# Mutating an antibody against an anti-sigma factor antagonist

The surface this antibody Fv covered was a mostly helical patch on an anti-sigma factor antagonist from Lachnospiraceae. Leucines and phenylalanines lay there beside serines, an arginine and a glutamate, with loops along the edge. The structures were computed, and every effect on binding described here came from calculation rather than experiment.

Target: MNVKKTKDGDVLTVAIEGSLDIKTSPQLKEALKGELENVSSLIFDLADCNYTSSAGLRVILESYQILSERDGGLSIINANSVLYDTLKLSGFTDFIDIKRAE

Starting antibody: VH: QVQLQESGPGLVKPSETLSLTCTVSGYSISDDPYFGWIRQPPGKGLEWIGSIPLGQFTFYNPSLKTRVTISVDTSKNQFSLKLSSVTAADTAVYYCARDSPLGDGEDSTGAGVFDIWGQGTMVTVSS VL: QSALTQPPSASGSPGQSVTISCTGTSSDVRRFDSVSWYQQHPGKAPKLMIYEVSKRPSGVPDRFSGSKSGNTASLTVSGLQAEDEADYYCSSEYGILSLVFGGGTKLTVL

Predicted complex (target, then binder):
Amino acid sequence: MNVKKTKDGDVLTVAIEGSLDIKTSPQLKEALKGELENVSSLIFDLADCNYTSSAGLRVILESYQILSERDGGLSIINANSVLYDTLKLSGFTDFIDIKRAE
Amino acid sequence: QVQLQESGPGLVKPSETLSLTCTVSGYSISDDPYFGWIRQPPGKGLEWIGSIPLGQFTFYNPSLKTRVTISVDTSKNQFSLKLSSVTAADTAVYYCARDSPLGDGEDSTGAGVFDIWGQGTMVTVSS
Amino acid sequence: QSALTQPPSASGSPGQSVTISCTGTSSDVRRFDSVSWYQQHPGKAPKLMIYEVSKRPSGVPDRFSGSKSGNTASLTVSGLQAEDEADYYCSSEYGILSLVFGGGTKLTVL
């Protein structure tokens, strides 16, 4: 799994390449450490992400709570149809703006 | 060390609401491991009821979802289960449990790994 | 009809090894990377024995081991002792942020 961070002002974009699972979720959590205190917006770019487990979604959920406590926001872009359906059935689309890949 | 203890009425009438509380000691639940509820009918297997990560996100067994509410009271270091419209089929031992693979409340990367369980409380649904 | 199938019973004599299987019945049991095993003595709460397929929590003897092959996870109890007589449950992530237990296996020590 590869994580690419891009910061533009107070917007952090985190691109996830590969699988976000129980083995790789600690890598994402470490990559976010100390980053969320300095941004108002976090975007997860899933264009190159082909899988997520509950462990991966828990990192996203924790990030959402951190941003929400500071009046910031979290969104997800480029979810493929399988990932989008997973996120919708899990209820994430009810509180996170999630956009499909084309 | 971390301990969990269930409390609540042992007898509930049919069609009423089963209400249980899990009291957590050894750390503050506002600092966030995930917690869940599991039940076991007499002589039968374990059934996951639901979990409440972060005090505002709930994930429920689809077979129970329409009847289940799990909530958190951080001021009392407790989380709770309500199961509405109970029948005799809801008679079971009810467990609360911590969802963490390391047994430390600071690790939130685990999913569905219950490392600390309460003693369990028997709830009978009877007229 | 459970998404996880276990044999209802298993047995062995003291000192032997016994293996209990846990099989995912469909592709809905995703990668099978998060299988856990719980031991339950009569009248007691379940105790976590194995997590993430093969990891042991602190305090669990190394004669308890876990593995998987394809969609089947296994709990092996070596050097079988009388106190190992208990019910054993596997669990796994089912879909996302949902969890399922196997039906349980009663292990008898002969």
């Amino acid at each position: 799994m590869n994580v690419k961070k891009t910061k533009d002002g107070d917007v952090l974009t985190v691109a996830i390449e590969g699988s976000l699972d129980i083995k790789t979720s600690p890598q994402l959590k470490e990559a976010l450490k100390g980053e969320l205190e300095n941004v108002s917006s976090l975007i997860f770019d899933l264009a190159d992400c082909n899988y997520t487990s509950s462990a991966g979604l828990r990192v996203i959920l924790e990030s959402y709570q951190i941003l929400s406590e500071r009046d910031g926001g979290l969104s997800i872009i480029n979810a493929n149809s399988v990932l989008y359906d997973t996120l919708k059935l899990s209820g994430f689309t009810d509180f996170i703006d999630i956009k499909r890949a084309e | 060390q971390v301990q969990l203890q269930e409390s609540g009425p042992g007898l509930v009438k049919p069609s009423e609401t089963l209400s249980l509380t899990c009291t957590v000691s050894g750390y503050s639940i506002s600092d966030d491991p995930y917690f869940g509820w599991i039940r076991q009918p007499p002589g039968k297997g374990l059934e996951w009821i639901g979990s409440i990560p972060l005090g505002q996100f709930t994930f429920y067994n689809p077979s129970l979802k329409t009847r289940v509410t799990i909530s958190v009271d951080t001021s009392k270091n407790q989380f709770s289960l309500k199961l509405s419209s109970v029948t005799a089929a809801d008679t079971a031992v009810y467990y609360c449990a911590r969802d963490s693979p390391l047994g430390d409340g600071e690790d939130s990367t685990g999913a569905g790994v219950f490392d600390i369980w309460g003693q369990g409380t028997m709830v009978t649904v009877s007229s | 009809q459970s998404a996880l199938t276990q044999p209802p019973s298993a047995s062995g004599s003291p000192g032997q090894s016994v293996t209990i299987s846990c099989t995912g019945t469909s592709s809905d049991v995703r990668r099978f990377d998060s299988v856990s095993w719980y031991q339950q003595h009569p009248g007691k709460a379940p105790k976590l024995m194995i997590y993430e397929v093969s990891k042991r929590p602190s305090g669990v003897p190394d004669r308890f081991s876990g593995s998987k092959s394809g969609n089947t996870a296994s709990l092996t109890v070596s050097g079988l002792q009388a106190e190992d007589e208990a019910d054993y449950y596997c669990s796994s992530e089912y879909g996302i942020l949902s969890l399922v237990f196997g039906g349980g296996t009663k292990l008898t020590v002969l």

Residues are numbered sequentially along each chain, not by an antibody numbering scheme. Each mutant was built on and compared with the baseline, the best design up to that point.

## Heavy-chain p.Gly110Ala

Heavy-chain p.Gly110Ala came out behind in the prediction. The backbone of this CDR-H3 glycine had hydrogen-bonded to target Arg58, whereas alanine only grazed Arg58 and Ile22. The loop may have needed glycine's small size or flexibility.

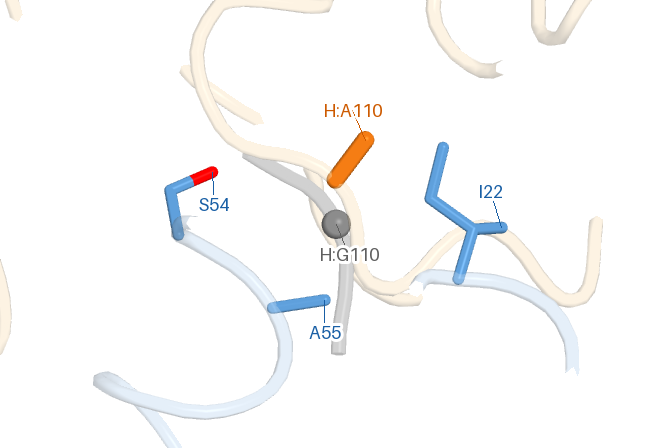
Heavy-chain p.Gly110Ala near target Ile22, Ser54 and Ala55, with the old side chain gray, the new one orange and target residues blue. Throughout, dashed lines are the polar contacts of just the one model drawn; the text goes by what most predictions agree on, which may be fewer bonds.

## Heavy-chain p.Asp99Leu/p.Ser108Lys and light-chain p.Leu97Arg

This triple mutant was predicted to be strongly deleterious, and no reliable pose emerged. Heavy-chain Asp99 had formed a salt bridge with target Arg58, which heavy-chain Ser108 brushed. Light-chain Leu97 had rested against target Ser54, Leu57 and Phe92. Removing an acid and putting positive charges near an arginine and a greasy patch offered several possible causes.

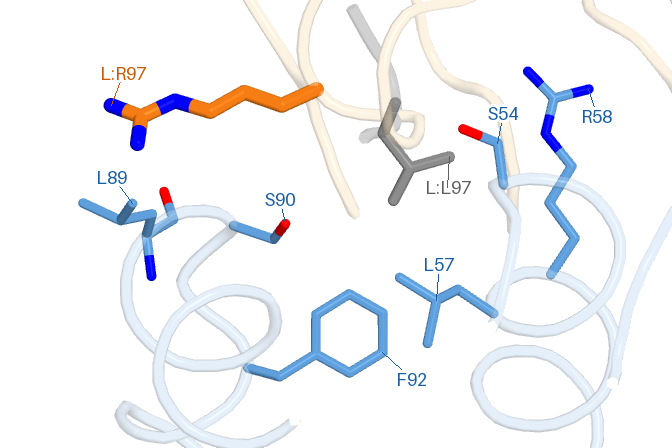
Light-chain p.Leu97Arg laid onto the earlier pose, near target Leu57, Arg58 and Phe92.

## Heavy-chain p.Asp32Arg/p.Phe59Trp and light-chain p.Ile96Pro

Together, these mutations were predicted to be beneficial, and they became the baseline. In CDR-H2, Phe59 had touched target Ser90 and Phe92. Tryptophan reached Ser54, Leu57, Leu61 and Ser90, and hydrogen-bonded to the Ser90 backbone, which phenylalanine's ring cannot do. Light-chain Pro96 gave up most of isoleucine's packing, and heavy-chain position 32 had no stable contact either way. No one mutation could take the credit.

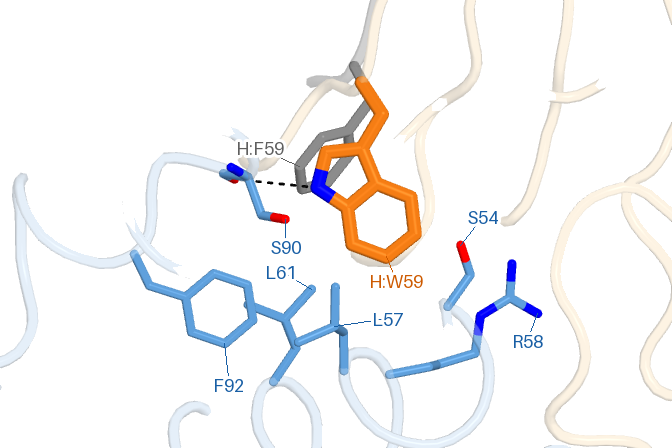
Heavy-chain p.Phe59Trp among target Leu57, Leu61, Ser90 and Phe92.

## Light-chain p.Leu97Phe

Light-chain p.Leu97Phe was expected to give a weaker binder. The CDR-L3 ring lay against target Ser54, Leu57 and Ser90, but heavy-chain Trp59 lost its packing on Ser90, and the CDR-L1 contacts rearranged. In this setting, the larger side chain may have displaced its neighbors.

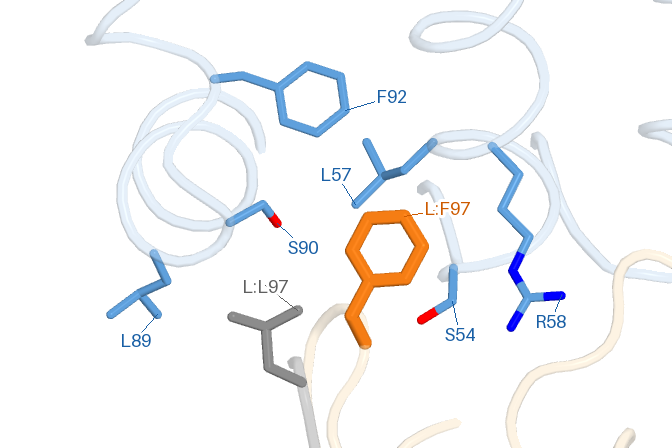
Light-chain p.Leu97Phe beside target Ser54, Leu57 and Ser90.

## Heavy-chain p.Trp59Phe

The reversion p.Trp59Phe was predicted to be neutral, so tryptophan stayed. Phenylalanine packed against target Leu61, Ser90 and Phe92 without the backbone hydrogen bond, while heavy-chain Arg32 and Gln56 gained hydrogen bonds to target Gln65. Either aromatic seemed to serve, suggesting that tryptophan alone did not explain the earlier gain.

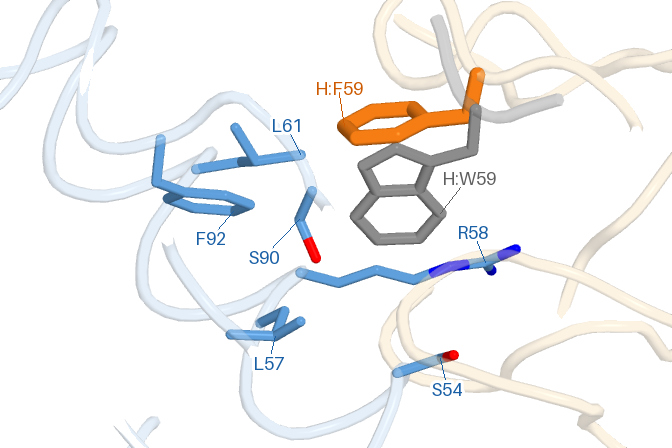
Heavy-chain p.Trp59Phe near target Leu61, Ser90 and Phe92.

## Heavy-chain p.Pro53Phe

With p.Pro53Phe, the antibody came out ahead in the prediction, and the mutation was carried forward. Proline in CDR-H2 had touched target Leu61, and phenylalanine extended to Glu62 as well. Broader coverage of this helix plausibly outweighed the packing that heavy-chain Trp59 lost.

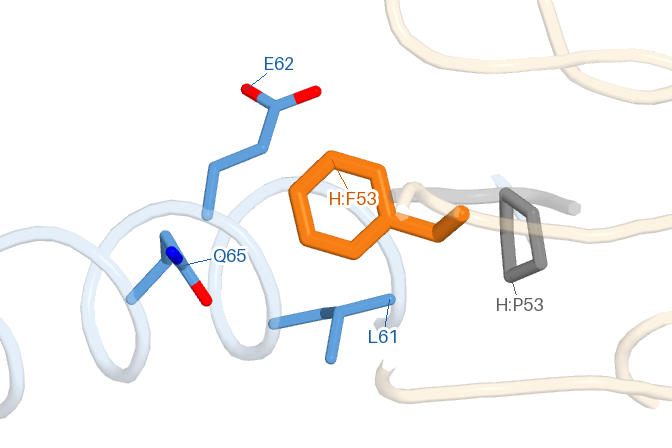
Heavy-chain p.Pro53Phe by target Leu61, Glu62 and Gln65, with the old binder laid onto the new pose.

## Heavy-chain p.Leu102Tyr

The prediction for p.Leu102Tyr was neutral, leaving the baseline as it was. Neither side chain at this CDR-H3 position made lasting contact with the target.

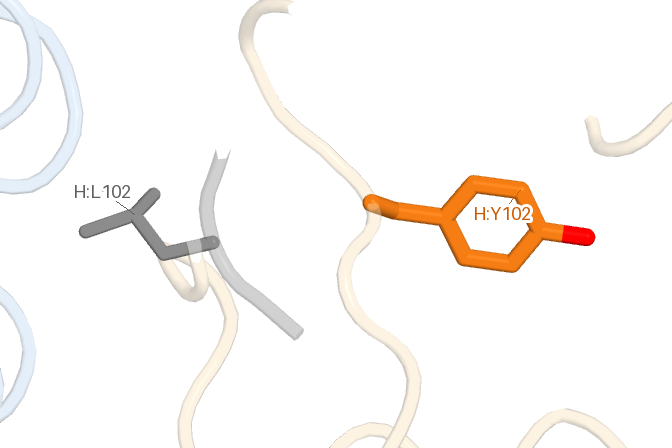
Heavy-chain p.Leu102Tyr, with the old binder laid onto the new pose and no target residue close enough to draw.

## Heavy-chain p.Tyr34Arg/p.Gly112Glu and light-chain p.Glu93His

This combination fell far behind in the prediction. Heavy-chain Tyr34 had packed against target Arg58 and hydrogen-bonded to Glu62. Arginine paired with Glu62 but brought like charge close to Arg58. Light-chain His93 kept a hydrogen bond to target Ser54, yet both it and light-chain Leu97 lost hydrogen bonds involving backbone atoms there. Even a new salt bridge from heavy-chain Glu112 to Arg58 did not rescue the mutant.

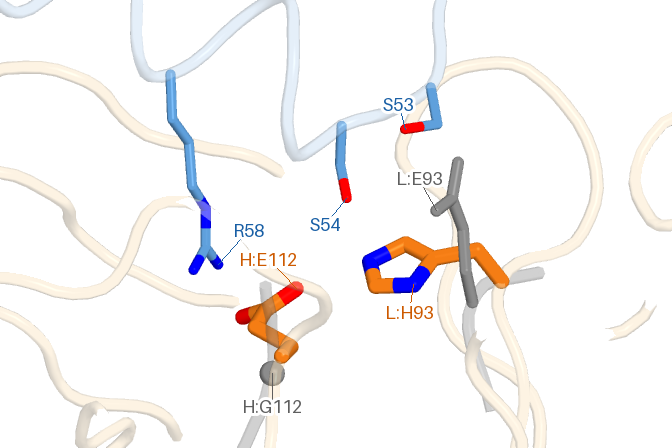
Light-chain p.Glu93His and heavy-chain p.Gly112Glu near target Ser53, Ser54 and Arg58.

## Heavy-chain p.Gly103Ser/p.Gly110Arg and light-chain p.Asp28Ile

These three mutations were expected to make a weaker binder. Heavy-chain Gly110 only skimmed the target in this baseline, while Arg110 made a backbone hydrogen bond to target Arg58. The other two positions had no consistent contact before or after. The contacts did not explain the loss, though replacing two glycines may have constrained CDR-H3.

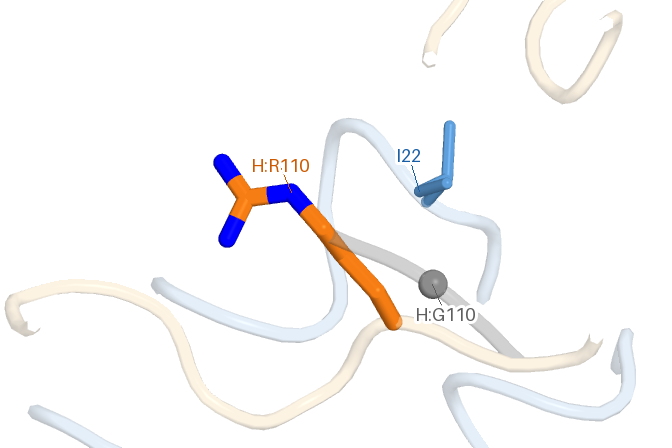
Heavy-chain p.Gly110Arg near target Ile22.

## Heavy-chain p.Tyr34Ile/p.Gln56Tyr/p.Phe57Met

This set was predicted to be deleterious. Ile34 still leaned on target Arg58 but had no hydroxyl to bond with Glu62. Tyr56 packed against target Tyr64 and Gln65, while Met57 kept phenylalanine's partners, Leu61 and Phe95, and added Ser90, Gly91 and Phe92. The wider contact perhaps failed to repay a lost hydrogen bond and the rigid ring at 57.

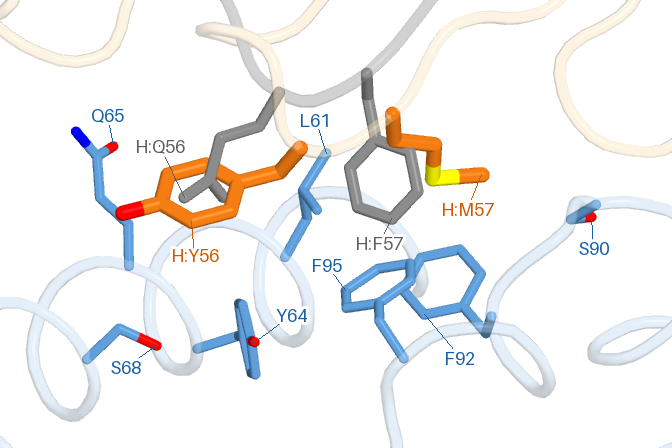
Heavy-chain p.Phe57Met and p.Gln56Tyr near target Leu61, Tyr64, Gln65 and Phe95.

## Heavy-chain p.Leu102Met

Methionine at position 102 was predicted to be neutral and was not kept. Like leucine and tyrosine, it found no steady partner on the target.

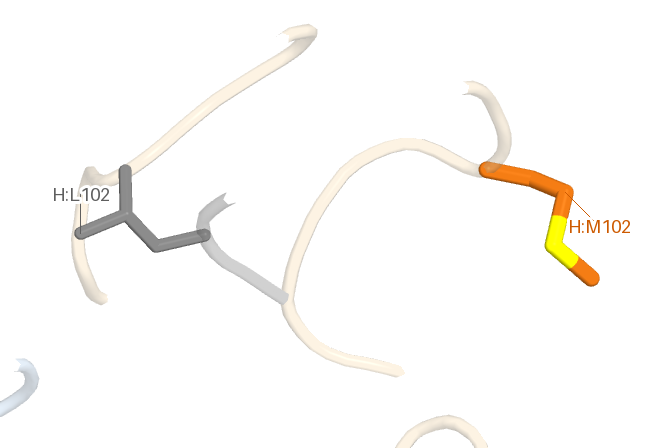
Heavy-chain p.Leu102Met, with the old binder laid onto the new pose and no target residue within drawing range.

## Heavy-chain p.Ser100Arg

The p.Ser100Arg mutant came out level with the baseline in the prediction and was set aside. Serine had no stable contact, and arginine only brushed target Arg58, probably too lightly for its charge to matter.

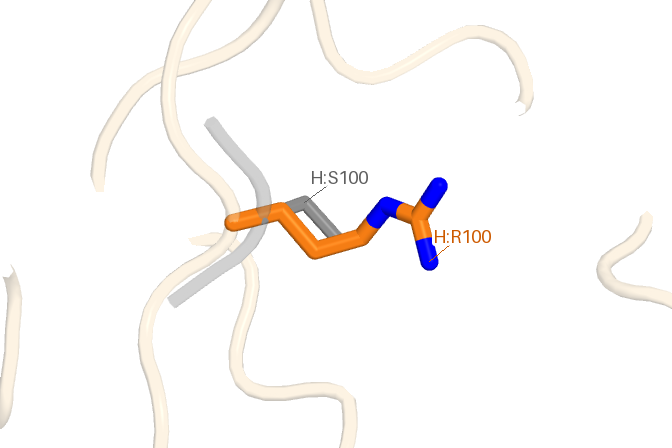
Heavy-chain p.Ser100Arg, with no target residue near enough to show.

## Light-chain p.Ser34Tyr/p.Pro96Leu

A weaker binder was expected from p.Ser34Tyr/p.Pro96Leu. Tyr34 packed against target Ile22, which serine had hardly reached, and Leu96 added target Ser53 and Leu57 to proline's contact with Thr86. These gains did not account for the result, but proline may have helped shape CDR-L3.

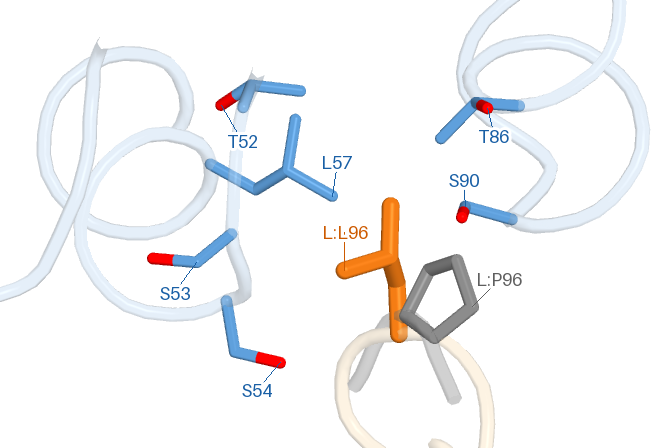
Light-chain p.Pro96Leu near target Ser53, Leu57 and Thr86.

## Light-chain p.Arg30His/p.Glu93Arg/p.Leu97Glu

This mutant came out far behind in the prediction, with no trustworthy pose. Arg30 had rested on target Tyr51, while Glu93 and the Leu97 backbone had hydrogen-bonded to target Ser54. Reversing the charge at 93 and placing an acid beside target Leu57 and Phe92 were both plausible causes.

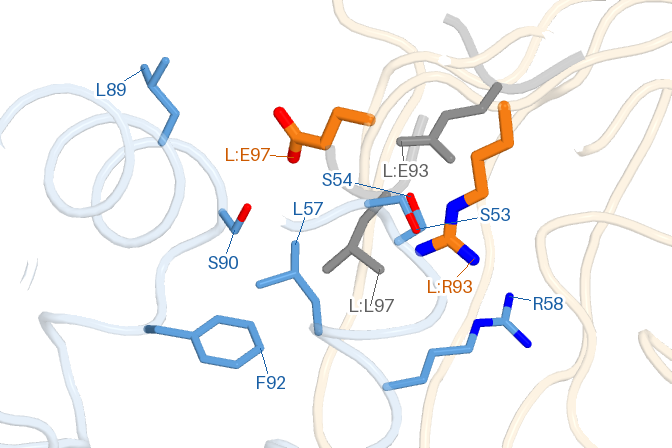
Light-chain p.Glu93Arg and p.Leu97Glu laid onto the earlier pose, near target Ser54, Leu57 and Phe92.

## Heavy-chain p.Phe57Leu and light-chain p.Ser98Gly

The pair was predicted to be deleterious. Heavy-chain Leu57 still reached target Leu61 and Phe95, and added Gly91 and Phe92. Light-chain Gly98 lost serine's faint contact with target Ser54, and light-chain Glu93 and Leu97 each lost a hydrogen bond there. A looser CDR-L3 could have mattered as much as the missing ring.

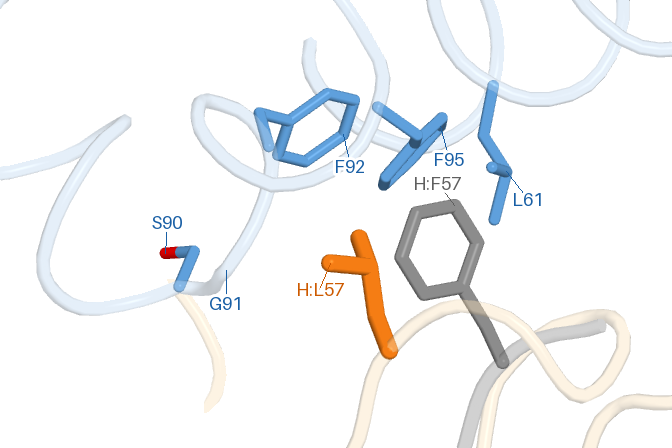
Heavy-chain p.Phe57Leu beside target Leu61, Phe92 and Phe95.

## Heavy-chain p.Phe57Glu/p.Gly110Ile/p.Gly112Pro

These mutations left the antibody behind in the prediction. Glu57 put a charge against target Leu61 and Phe95, nonpolar partners that would poorly compensate it for lost water. Ile110 gained packing on target Ser25 and Ala55, and Pro112 on Ser54, but replacing both glycines may have strained CDR-H3.

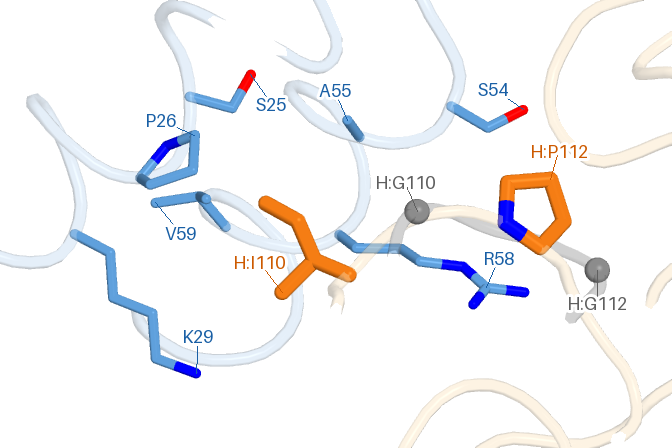
Heavy-chain p.Gly110Ile and p.Gly112Pro near target Ser25, Ser54, Ala55 and Arg58.

## Heavy-chain p.Asp99Lys

On its own, p.Asp99Lys was expected to yield a much weaker binder. The salt bridge to target Arg58 disappeared, lysine found no stable partner, and light-chain Glu93 lost its hydrogen bond to the target's Ser54 backbone. This pointed to the acid as an anchor, consistent with the earlier mutant carrying leucine here.

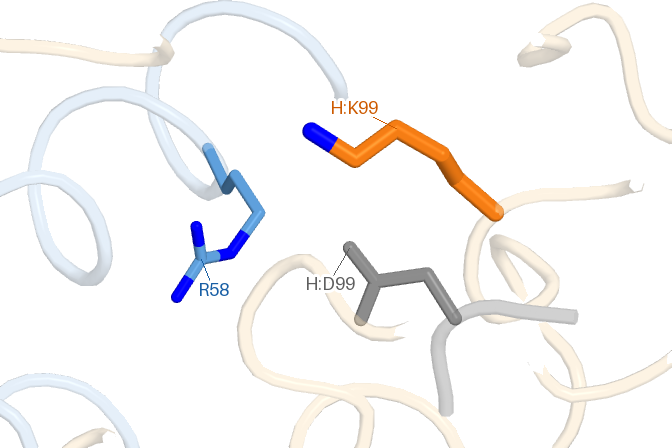
Heavy-chain p.Asp99Lys and target Arg58.

## Light-chain p.Leu97Phe/p.Ser98Ile

This double mutant came out ahead in the prediction and became the baseline. Phe97 kept leucine's packing against target Ser54, Leu57 and Phe92 and added Arg58 and Ser90, although the hydrogen bonding around Ser54 thinned. Ile98 made no lasting contact. Phe97 alone had been predicted to be deleterious before heavy-chain Phe53 arrived, so its fit may have depended on Ile98, Phe53 or both.

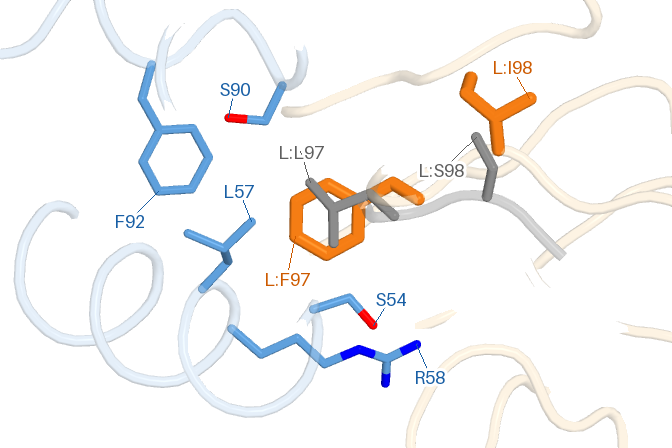
Light-chain p.Leu97Phe and p.Ser98Ile near target Ser54, Leu57, Arg58, Ser90 and Phe92.

## What the target wanted from a binder

The best design carried heavy-chain p.Asp32Arg/p.Pro53Phe/p.Phe59Trp and light-chain p.Ile96Pro/p.Leu97Phe/p.Ser98Ile. It came out far ahead of the starting antibody in the prediction, with a confidently modelled interface.

Final antibody: VH: QVQLQESGPGLVKPSETLSLTCTVSGYSISDRPYFGWIRQPPGKGLEWIGSIFLGQFTWYNPSLKTRVTISVDTSKNQFSLKLSSVTAADTAVYYCARDSPLGDGEDSTGAGVFDIWGQGTMVTVSS VL: QSALTQPPSASGSPGQSVTISCTGTSSDVRRFDSVSWYQQHPGKAPKLMIYEVSKRPSGVPDRFSGSKSGNTASLTVSGLQAEDEADYYCSSEYGPFILVFGGGTKLTVL

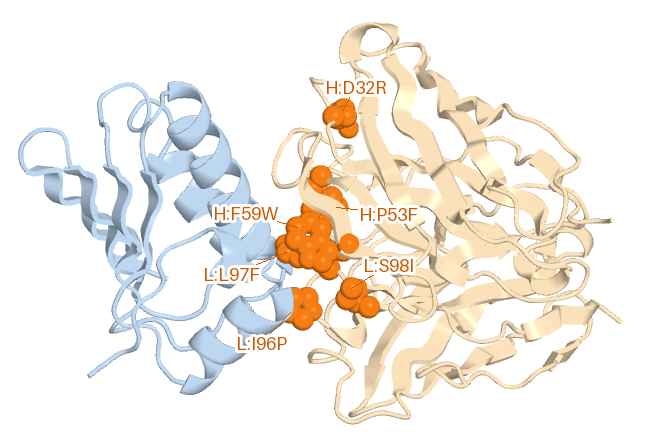
The final complex, with the target pale blue, the binder pale orange and side chains that differ from the start as orange spheres.

The predictions favored an acid at heavy-chain 99 to pair with target Arg58. They also favored designs that kept heavy-chain Tyr34 between target Arg58 and Glu62 and light-chain Glu93 at target Ser54, though those two were only mutated in combinations.

Over target Leu57, Leu61, Phe92 and Phe95, the preferred designs laid aromatic rings: phenylalanine at heavy-chain 53 and 57, tryptophan or phenylalanine at heavy-chain 59 and, in the right surroundings, phenylalanine at light-chain 97 next to Ile98. Glycine at heavy-chain 110 and proline at light-chain 96 were worth retaining, possibly for loop shape, while the substitutions at heavy-chain 100 and 102 made little difference.

The predictions argued against losing the Arg58 salt bridge and, less directly, against crowding that arginine with positive charge, putting charges on the nonpolar patch, or giving up CDR-H3 glycines simply to add contacts.